The binder covers a mostly helical surface of an IS110 family transposase from a Saprospiraceae bacterium, where charged side chains surround a few small hydrophobic ones. It is an antibody Fv, with residues numbered sequentially along each chain. All structures and binding effects here are computed, and none has been measured.

Target sequence: MGAEQNLKEWKPLGNFFYDLRILTRQHEVLQKNITSEKNRLHAAETAARQVKIELTQIKQLITFLKKQLAIIEVEIHKMIETNPTYKDKFARVCKLHGIATLSAATIIAETGGFELFENYKQVVSYAGYDVVENQSGKTSRQN

Starting design: VH: EVQLVESGGGLVKPGGSLKLSCAASGFTFSDYWMSWVRQSPEKRLEWVATISSKEGVPYYPDSVKGRFTISRDNAKNTLYLQMSSLRSDDTAIYYCTRLNLGSLSLDYWGQGTILTVSS VL: DIVVTQSPKFMSTSAGDRVSITCKARQDIGRYLNWYQQKPGQSPKLLIYRASNRFTGVPDRFTGSGSGTDFTLTISSVQSEDVADYFCQQGKELPLTFGAGTKLELK

Structure prediction before any mutation:
């Protein structure tokens, strides 16, 4: 119990969700950067004067960011596909909720893993598909 | 259910142009990478183009690079293939397909649309 | 480009027989090998992904195996509805490349 802990006891599960969260957050950062550079390009194109090197550099940066975004998306899918513990749980979540793997990965990484999601899903499955939607459907009232 | 429906095939003379469309339904189109694959009269399958989700980064083999342009309209759930400088060896059935990134497999295919390039 | 070579080109068999189709990659592709079935008059359908995983709705008589460069699709008891062309495809990298196909017929 002293100052030294056995890191192996927490590492396998913690590393998967830790790495997944880093990748999904990186994906979000790249999306935001692309949006920001697209806005900057529009402003430069609609300015009173255009400077060719500025337009060229912004376009090149957007192209680079889009390629990096695609790489991260592939990495997330491969990480999930090659994990025998969680692969089928992800596939089931995607099928039942009609969402893409990236959306499921983001939710599961941010909510602390499958354990919380499985309990929520079990409640929704037993109560029917409308439990969460009924609460959202009362958005004009605080019942 | 996932559905992919191609259209726009036809008879074109060499050097001509044609634009194919693929209407997608039953999934969130903007979240998926999409591909075109063609099948020759000899039944050979050849990958033609891929476009990434959302931002639409295109990929092509050397055989069509510079002549074909893949694009998507996420608001219309539609995939496109603009073809130009067509040659007789472009004659094929063109399939719209959905790409799974975990395996680079083509998990759903449309019925195909026929392009014939002949004088 | 990663070339994949498929054999045999043609296979004639009897219902209930066990058949195997091979696919060889010119370089190590790990487990990134996919199989497709194309029935007469239909478009291709995904059968096996990443060497050994059956796609949704694929009967368990279809099994995929192999890794590295050598891959096999096995049908343990051929049914009449299995008459089709079969294609392998490497999923390691773009460009995606396909085998030349195997035509399976019943005697």
């Amino acid at each position: 119990m002293g100052a030294e802990q056995n890191l192996k006891e927490w590492k396998p599960l913690g590393n998967f969700f830790y790495d997944l969260r880093i990748l999904t957050r990186q994906h979000e950062v790249l999306q935001k950067n692309i949006t920001s550079e697209k806005n900057r390009l529009h402003a430069a194109e609609t300015a009173a004067r255009q400077v060719k090197i500025e337009l060229t550099q912004i376009k090149q940066l957007i192209t680079f960011l889009k390629k990096q975004l695609a790489i991260i998306e592939v990495e997330i899918h491969k990480m999930i596909e090659t994990n025998p513990t969680y692969k089928d749980k992800f596939a089931r979540v995607c099928k039942l909720h009609g969402i893409a793997t990236l959306s499921a990965a983001t939710i599961i990484a941010e909510t602390g893993g499958f354990e919380l999601f499985e309990n929520y899903k079990q409640v929704v499955s037993y109560a029917g598909y409308d439990v969460v939607e009924n609460q959202s459907g009362k958005t004009s009232r605080q019942n | 259910e996932v559905q992919l429906v191609e259209s726009g095939g036809g008879l074109v003379k060499p050097g001509g142009s044609l634009k194919l469309s693929c209407a997608a339904s039953g999934f969130t189109f903007s979240d998926y990478w999409m591909s075109w694959v063609r099948q020759s009269p000899e039944k050979r399958l050849e990958w033609v183009a891929t476009i990434s989700s959302k931002e639409g980064v295109p990929y092509y083999p050397d055989s069509v690079k510079g002549r074909f342009t893949i694009s998507r309209d996420n608001a219309k759930n539609t995939l496109y293939l603009q073809m130009s400088s067509l040659r007789s060896d472009d004659t094929a059935i063109y399939y719209c397909t959905r790409l799974n990134l975990g395996s680079l497999s083509l998990d759903y295919w449309g019925q195909g649309t026929i392009l014939t390039v002949s004088s | 480009d990663i070339v994949v070579t498929q054999s045999p080109k043609f296979m004639s068999t009897s219902a209930g027989d066990r058949v195997s189709i091979t696919c060889k990659a010119r370089q190590d592709i790990g487990r990134y090998l996919n199989w497709y079935q194309q029935k007469p008059g239909q478009s291709p359908k995904l059968l096996i992904y990443r060497a050994s995983n059956r796609f949704t709705g694929v009967p368990d008589r279809f099994t995929g195996s192999g890794s590295g460069t050598d891959f096999t699709l096995t049908i343990s008891s051929v049914q009449s509805e299995d008459v089709a062309d079969y294609f392998c495809q490497q999923g390691k990298e773009l460009p995606l490349t396909f085998g030349a196909g195997t035509k399976l017929e019943l005697k």

Each candidate is compared with the baseline, the best design so far, which begins as the starting design.

Is the candidate with light Arg50 to Lys a gain, a loss or neutral for binding?

Prediction: A large loss. In CDR-L2, Arg50 forms a salt bridge with target Glu81, hydrogen-bonds to its backbone and rests against target Glu81 and Thr82, despite the like charge of target Lys87 nearby. The lysine candidate has no reliable pose. Charge alone seems insufficient, perhaps because arginine's broad guanidinium group can engage side chain and backbone together.

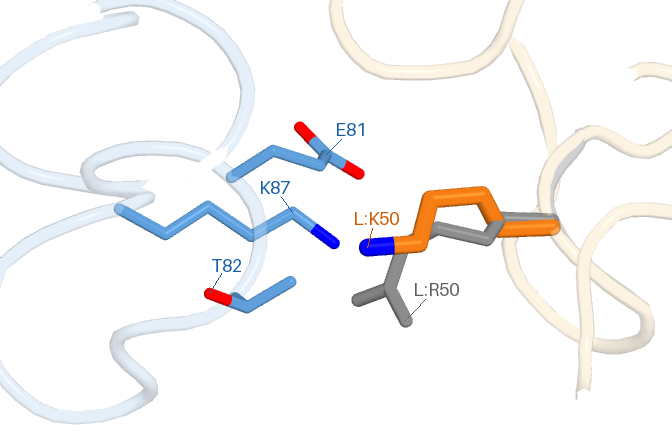
Light Arg50 to Lys, laid onto the earlier pose near target Glu81, Thr82 and Lys87, with the old side chain gray, the new one orange and target residues blue. Throughout, dashed lines are the polar contacts of just the one model drawn; the text counts only contacts that most of the models share.

How do heavy Thr28 to Asn and heavy Tyr32 to Arg together change binding?

Prediction: They leave it about as is. Neither CDR-H1 position holds a steady target contact before or after, which may explain the tolerance. Elsewhere, light Gly91 gains a backbone hydrogen bond to target Lys78, while heavy Glu55 stops packing against target Lys66. The baseline stays.

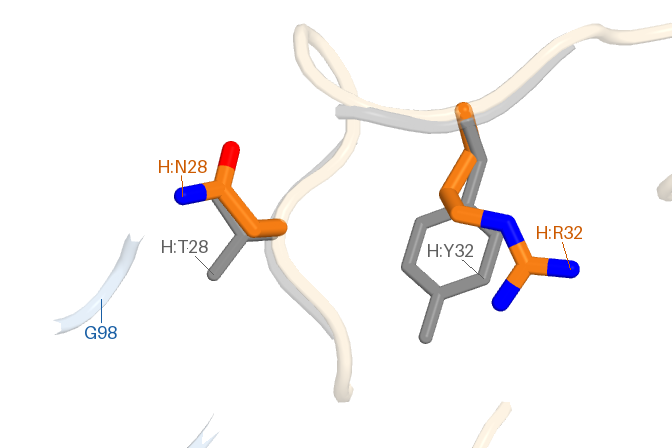
Heavy Thr28 to Asn and Tyr32 to Arg near target Gly98, with the old binder laid onto the new pose.

Would you expect heavy Glu55 to Leu to loosen the binder's hold?

Prediction: Yes, greatly. Glu55 in CDR-H2 forms salt bridges with target Lys38 and Lys66 and lies against the latter. With leucine, the binder cannot be placed with confidence. A hydrocarbon side chain offers those lysines no countercharge, the likely cause.

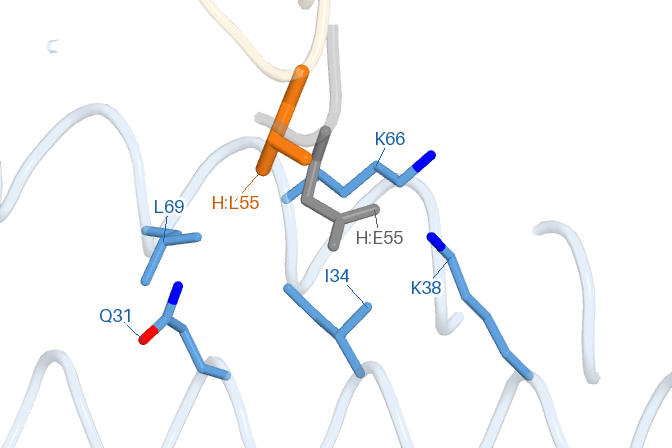
Heavy Glu55 to Leu among target Gln31, Ile34, Lys38, Lys66 and Leu69.

Does heavy Trp33 to Tyr count as a gain, a loss or neutral?

Prediction: A large loss. This CDR-H1 tryptophan covers target Ala70 and Val74 and hydrogen-bonds to target Glu73. Tyrosine yields no dependable pose. Although also aromatic, it has a smaller ring and a differently placed donor, so it probably cannot do both jobs.

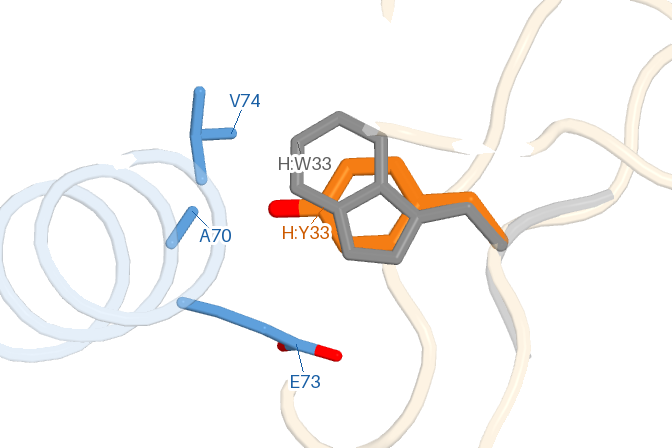
Heavy Trp33 to Tyr, laid onto the earlier pose beside target Ala70, Glu73 and Val74.

What does heavy Gly102 to Trp do to binding?

Prediction: It erodes it severely. Gly102 in CDR-H3 only grazes target His77, Lys78 and Glu81, and the tryptophan candidate finds no settled position. Light contact need not mean spare room: the loop may run too close to the helix for a bulky ring.

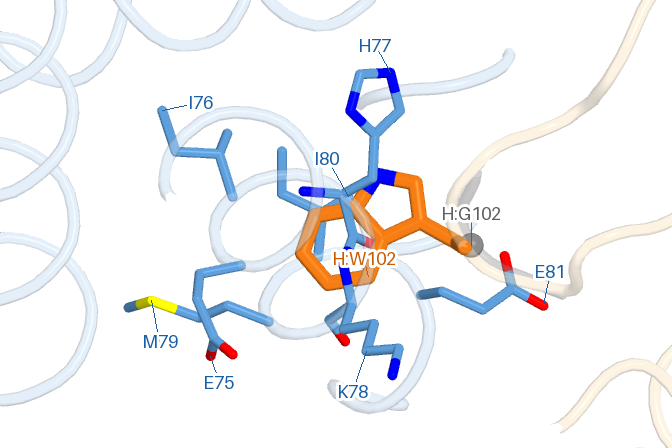
Heavy Gly102 to Trp, laid onto the earlier pose near target His77, Lys78 and Glu81.

Should heavy Leu101 to Tyr weaken the grip on the target?

Prediction: Yes, sharply. Leu101 in CDR-H3 nestles against target Glu73, Val74 and His77. With tyrosine the pose becomes uncertain, suggesting that a long, flat ring fits poorly where a compact, branched side chain sits.

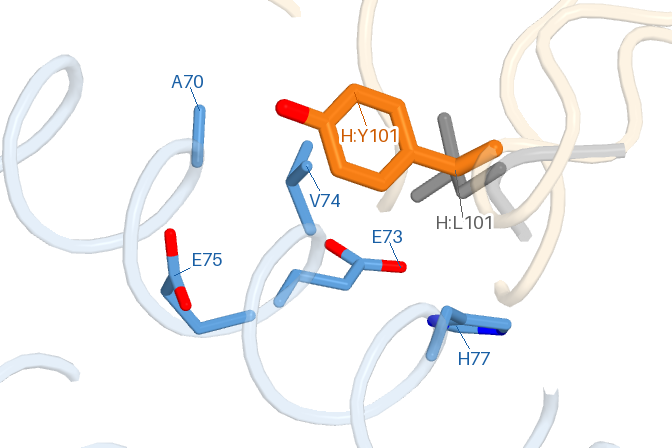
Heavy Leu101 to Tyr, laid onto the earlier pose near target Glu73, Val74 and His77.

Gain, loss or neutral: which describes heavy Gly102 to Gln?

Prediction: A large loss. Glutamine could in principle hydrogen-bond where glycine brushes target His77, Lys78 and Glu81, but no convincing pose emerges. Since both a flexible polar side chain and an aromatic one fare badly, the position probably needs glycine's small size or backbone freedom.

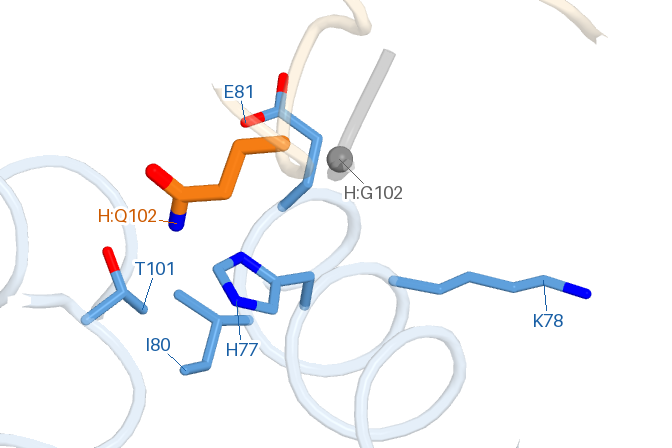
Heavy Gly102 to Gln near target His77, Lys78 and Glu81.

How does binding respond to heavy Leu101 to Asp?

Prediction: It falls steeply. Aspartate brings a negative charge to the spot where leucine meets target Glu73, Val74 and His77, and the complex is no longer reliably modelled. Repulsion from Glu73 may contribute. Taken with tyrosine, the result suggests a need for both leucine's shape and its nonpolar character.

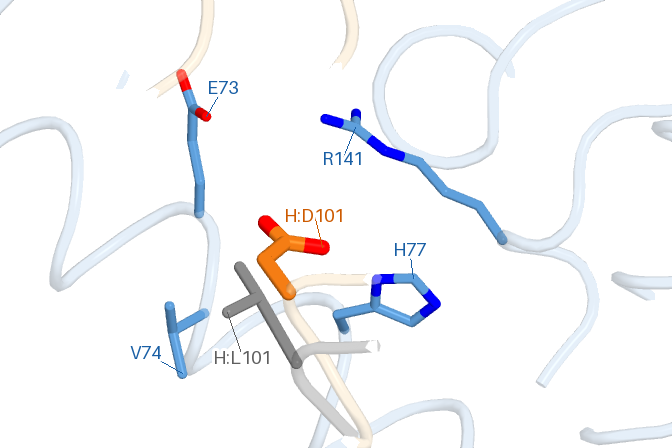
Heavy Leu101 to Asp near target Glu73, Val74 and His77.

Would light Arg50 to Ala loosen the hold?

Prediction: Yes, it loosens. Alanine cannot reproduce the salt bridge and backbone hydrogen bond to target Glu81, and its pose is also uncertain. Both replacements point to a need for arginine itself, though the contacts do not explain why alanine costs less than lysine.

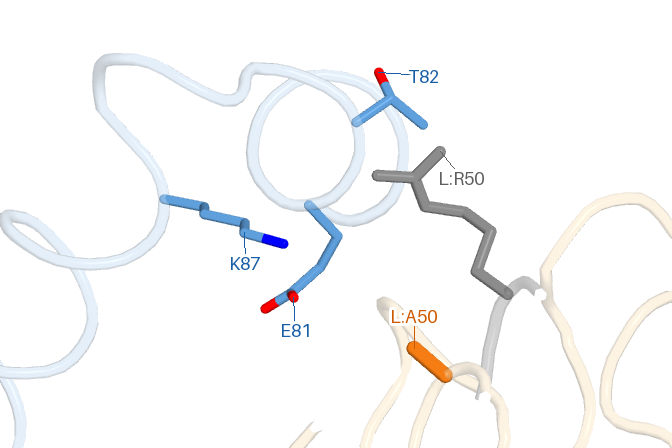
Light Arg50 to Ala near target Glu81, Thr82 and Lys87.

Would you label heavy Tyr32 to Met a gain, a loss or neutral?

Prediction: Roughly neutral. Like tyrosine, methionine makes no lasting target contact, so this CDR-H1 position again looks permissive. The salt bridge from heavy Glu55 to target Lys66 drops out with little apparent cost. The starting design remains the baseline.

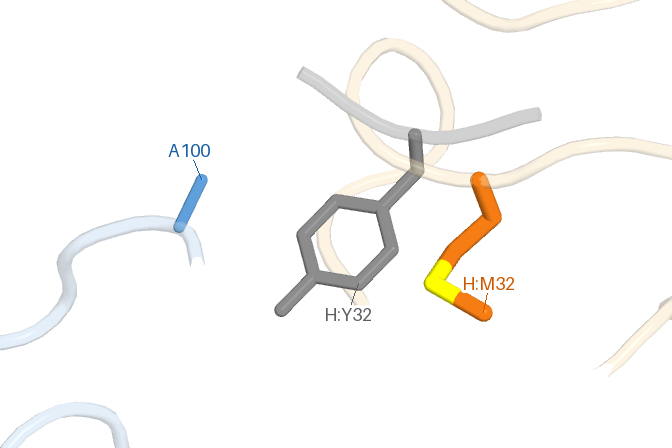
Heavy Tyr32 to Met near target Ala100.

What do heavy Ser30 to Thr and heavy Lys54 to Arg together do to binding?

Prediction: They boost it. Position 30 in CDR-H1 has no steady contact either way. In CDR-H2, Lys54 also has none, but Arg54 forms a salt bridge with target Glu73. That bridge is a plausible contributor, although neither mutation is tested alone. Both enter the baseline.

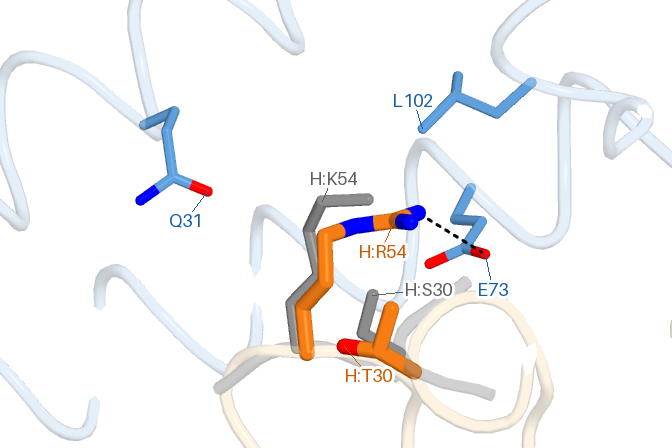
Heavy Lys54 to Arg and Ser30 to Thr, with target Gln31, Glu73 and Leu102.

Would you expect heavy Leu104 to Phe to loosen the binder's hold?

Prediction: No, it tightens it. Leu104 in CDR-H3 makes no consistent contact, whereas phenylalanine reaches target Val74. The larger ring probably extends the hydrophobic cover that heavy Trp33 and Leu101 give this valine. Light Arg50 also picks up contact with target Thr82. Phe104 is carried forward.

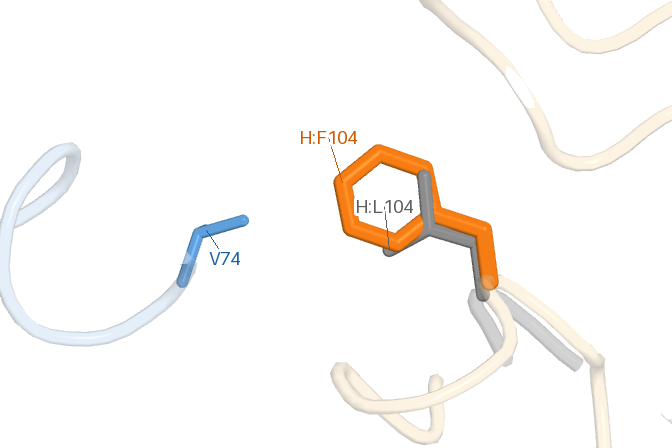
Heavy Leu104 to Phe beside target Val74.

Is heavy Gly56 to Asp a gain, a loss or neutral?

Prediction: A gain. Neither residue at this CDR-H2 position steadily touches the target, so direct contacts do not explain it. Heavy Trp33 now packs against target Glu73 and heavy Arg54 against target Leu102, while heavy Val57 loses contact with target Lys67. A subtle reshaping of the loop is one possibility. Asp56 joins the baseline.

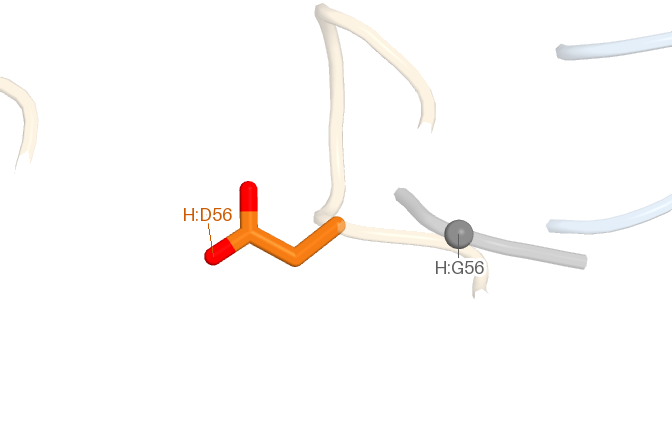
Heavy Gly56 to Asp, with no target residue close enough to be drawn.

How do heavy Glu55 to Asp and light Tyr32 to Ser together affect binding?

Prediction: They erode it heavily. In this baseline, Glu55 bridges target Lys38 and Lys66, hydrogen-bonds to target Gln31 and lies against target Ile34 and Lys66. The shorter aspartate keeps only the packing on Lys66. In CDR-L1, serine gives up the contact Tyr32 makes with target Lys78, and light Arg50 also loses its salt bridge to target Glu81. Reduced reach may matter at both mutated sites, but their shares cannot be separated. Neither mutation is kept.

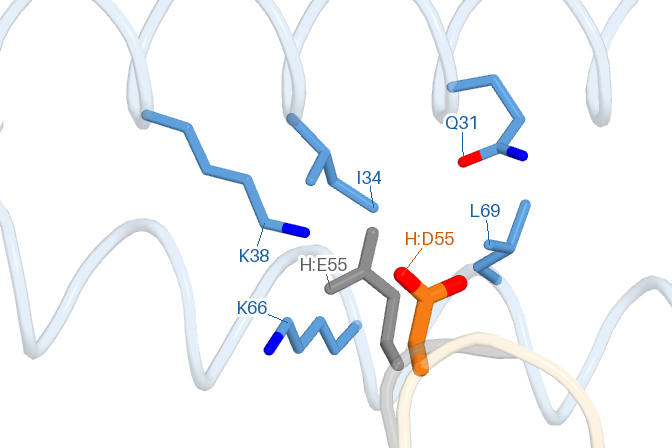
Heavy Glu55 to Asp near target Gln31, Ile34, Lys38 and Lys66, with the old binder laid onto the new pose.

Should heavy Arg54 to Asn weaken the grip?

Prediction: No, the hold is about the same. Arg54 now leans on target Leu102, without its earlier salt bridge. Asparagine instead touches and hydrogen-bonds to target Glu73, while heavy Ser53 loses its hydrogen bond and heavy Trp33 its packing with that residue. These exchanges may cancel, and a positive charge here appears dispensable. The baseline keeps Arg54.

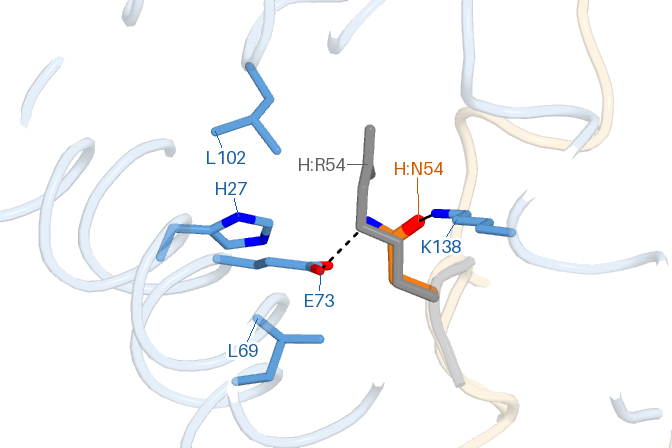
Heavy Arg54 to Asn near target His27, Leu69, Glu73 and Leu102.

The best design overall carries heavy Ser30 to Thr, Lys54 to Arg, Gly56 to Asp and Leu104 to Phe. It is predicted to bind far better than the start, with a confidently modelled interface.

Final design: VH: EVQLVESGGGLVKPGGSLKLSCAASGFTFTDYWMSWVRQSPEKRLEWVATISSREDVPYYPDSVKGRFTISRDNAKNTLYLQMSSLRSDDTAIYYCTRLNLGSFSLDYWGQGTILTVSS VL: DIVVTQSPKFMSTSAGDRVSITCKARQDIGRYLNWYQQKPGQSPKLLIYRASNRFTGVPDRFTGSGSGTDFTLTISSVQSEDVADYFCQQGKELPLTFGAGTKLELK

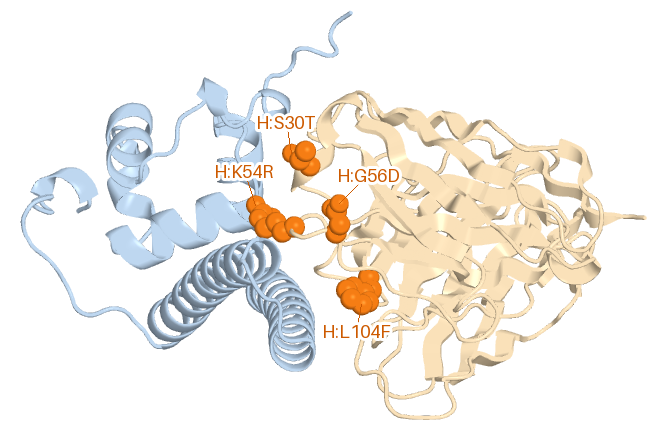
The whole final complex, with the target pale blue, the binder pale orange and side chains that differ from the start as orange spheres.

The predictions favor a hydrophobic center flanked by charge pairs. Around target Ala70, Val74 and His77, they call for tryptophan at heavy 33, leucine at heavy 101 and an aromatic ring at heavy 104, with heavy Trp33 and Ser53 hydrogen-bonding to target Glu73. On one flank, target Lys38 and Lys66 suit the long acidic side chain of heavy Glu55. On the other, target Glu81 suits light Arg50.

They also favor keeping heavy Asp56, the paired heavy Thr30 and Arg54 (though asparagine serves about as well at 54) and, less certainly, light Tyr32 against target Lys78. Heavy 28 and 32 appear tolerant. They disfavor bulk at heavy 102, an acid or aromatic ring at heavy 101 and loss of charge at heavy 55, and they warn against assuming that lysine can replace light Arg50 or that tyrosine can replace heavy Trp33.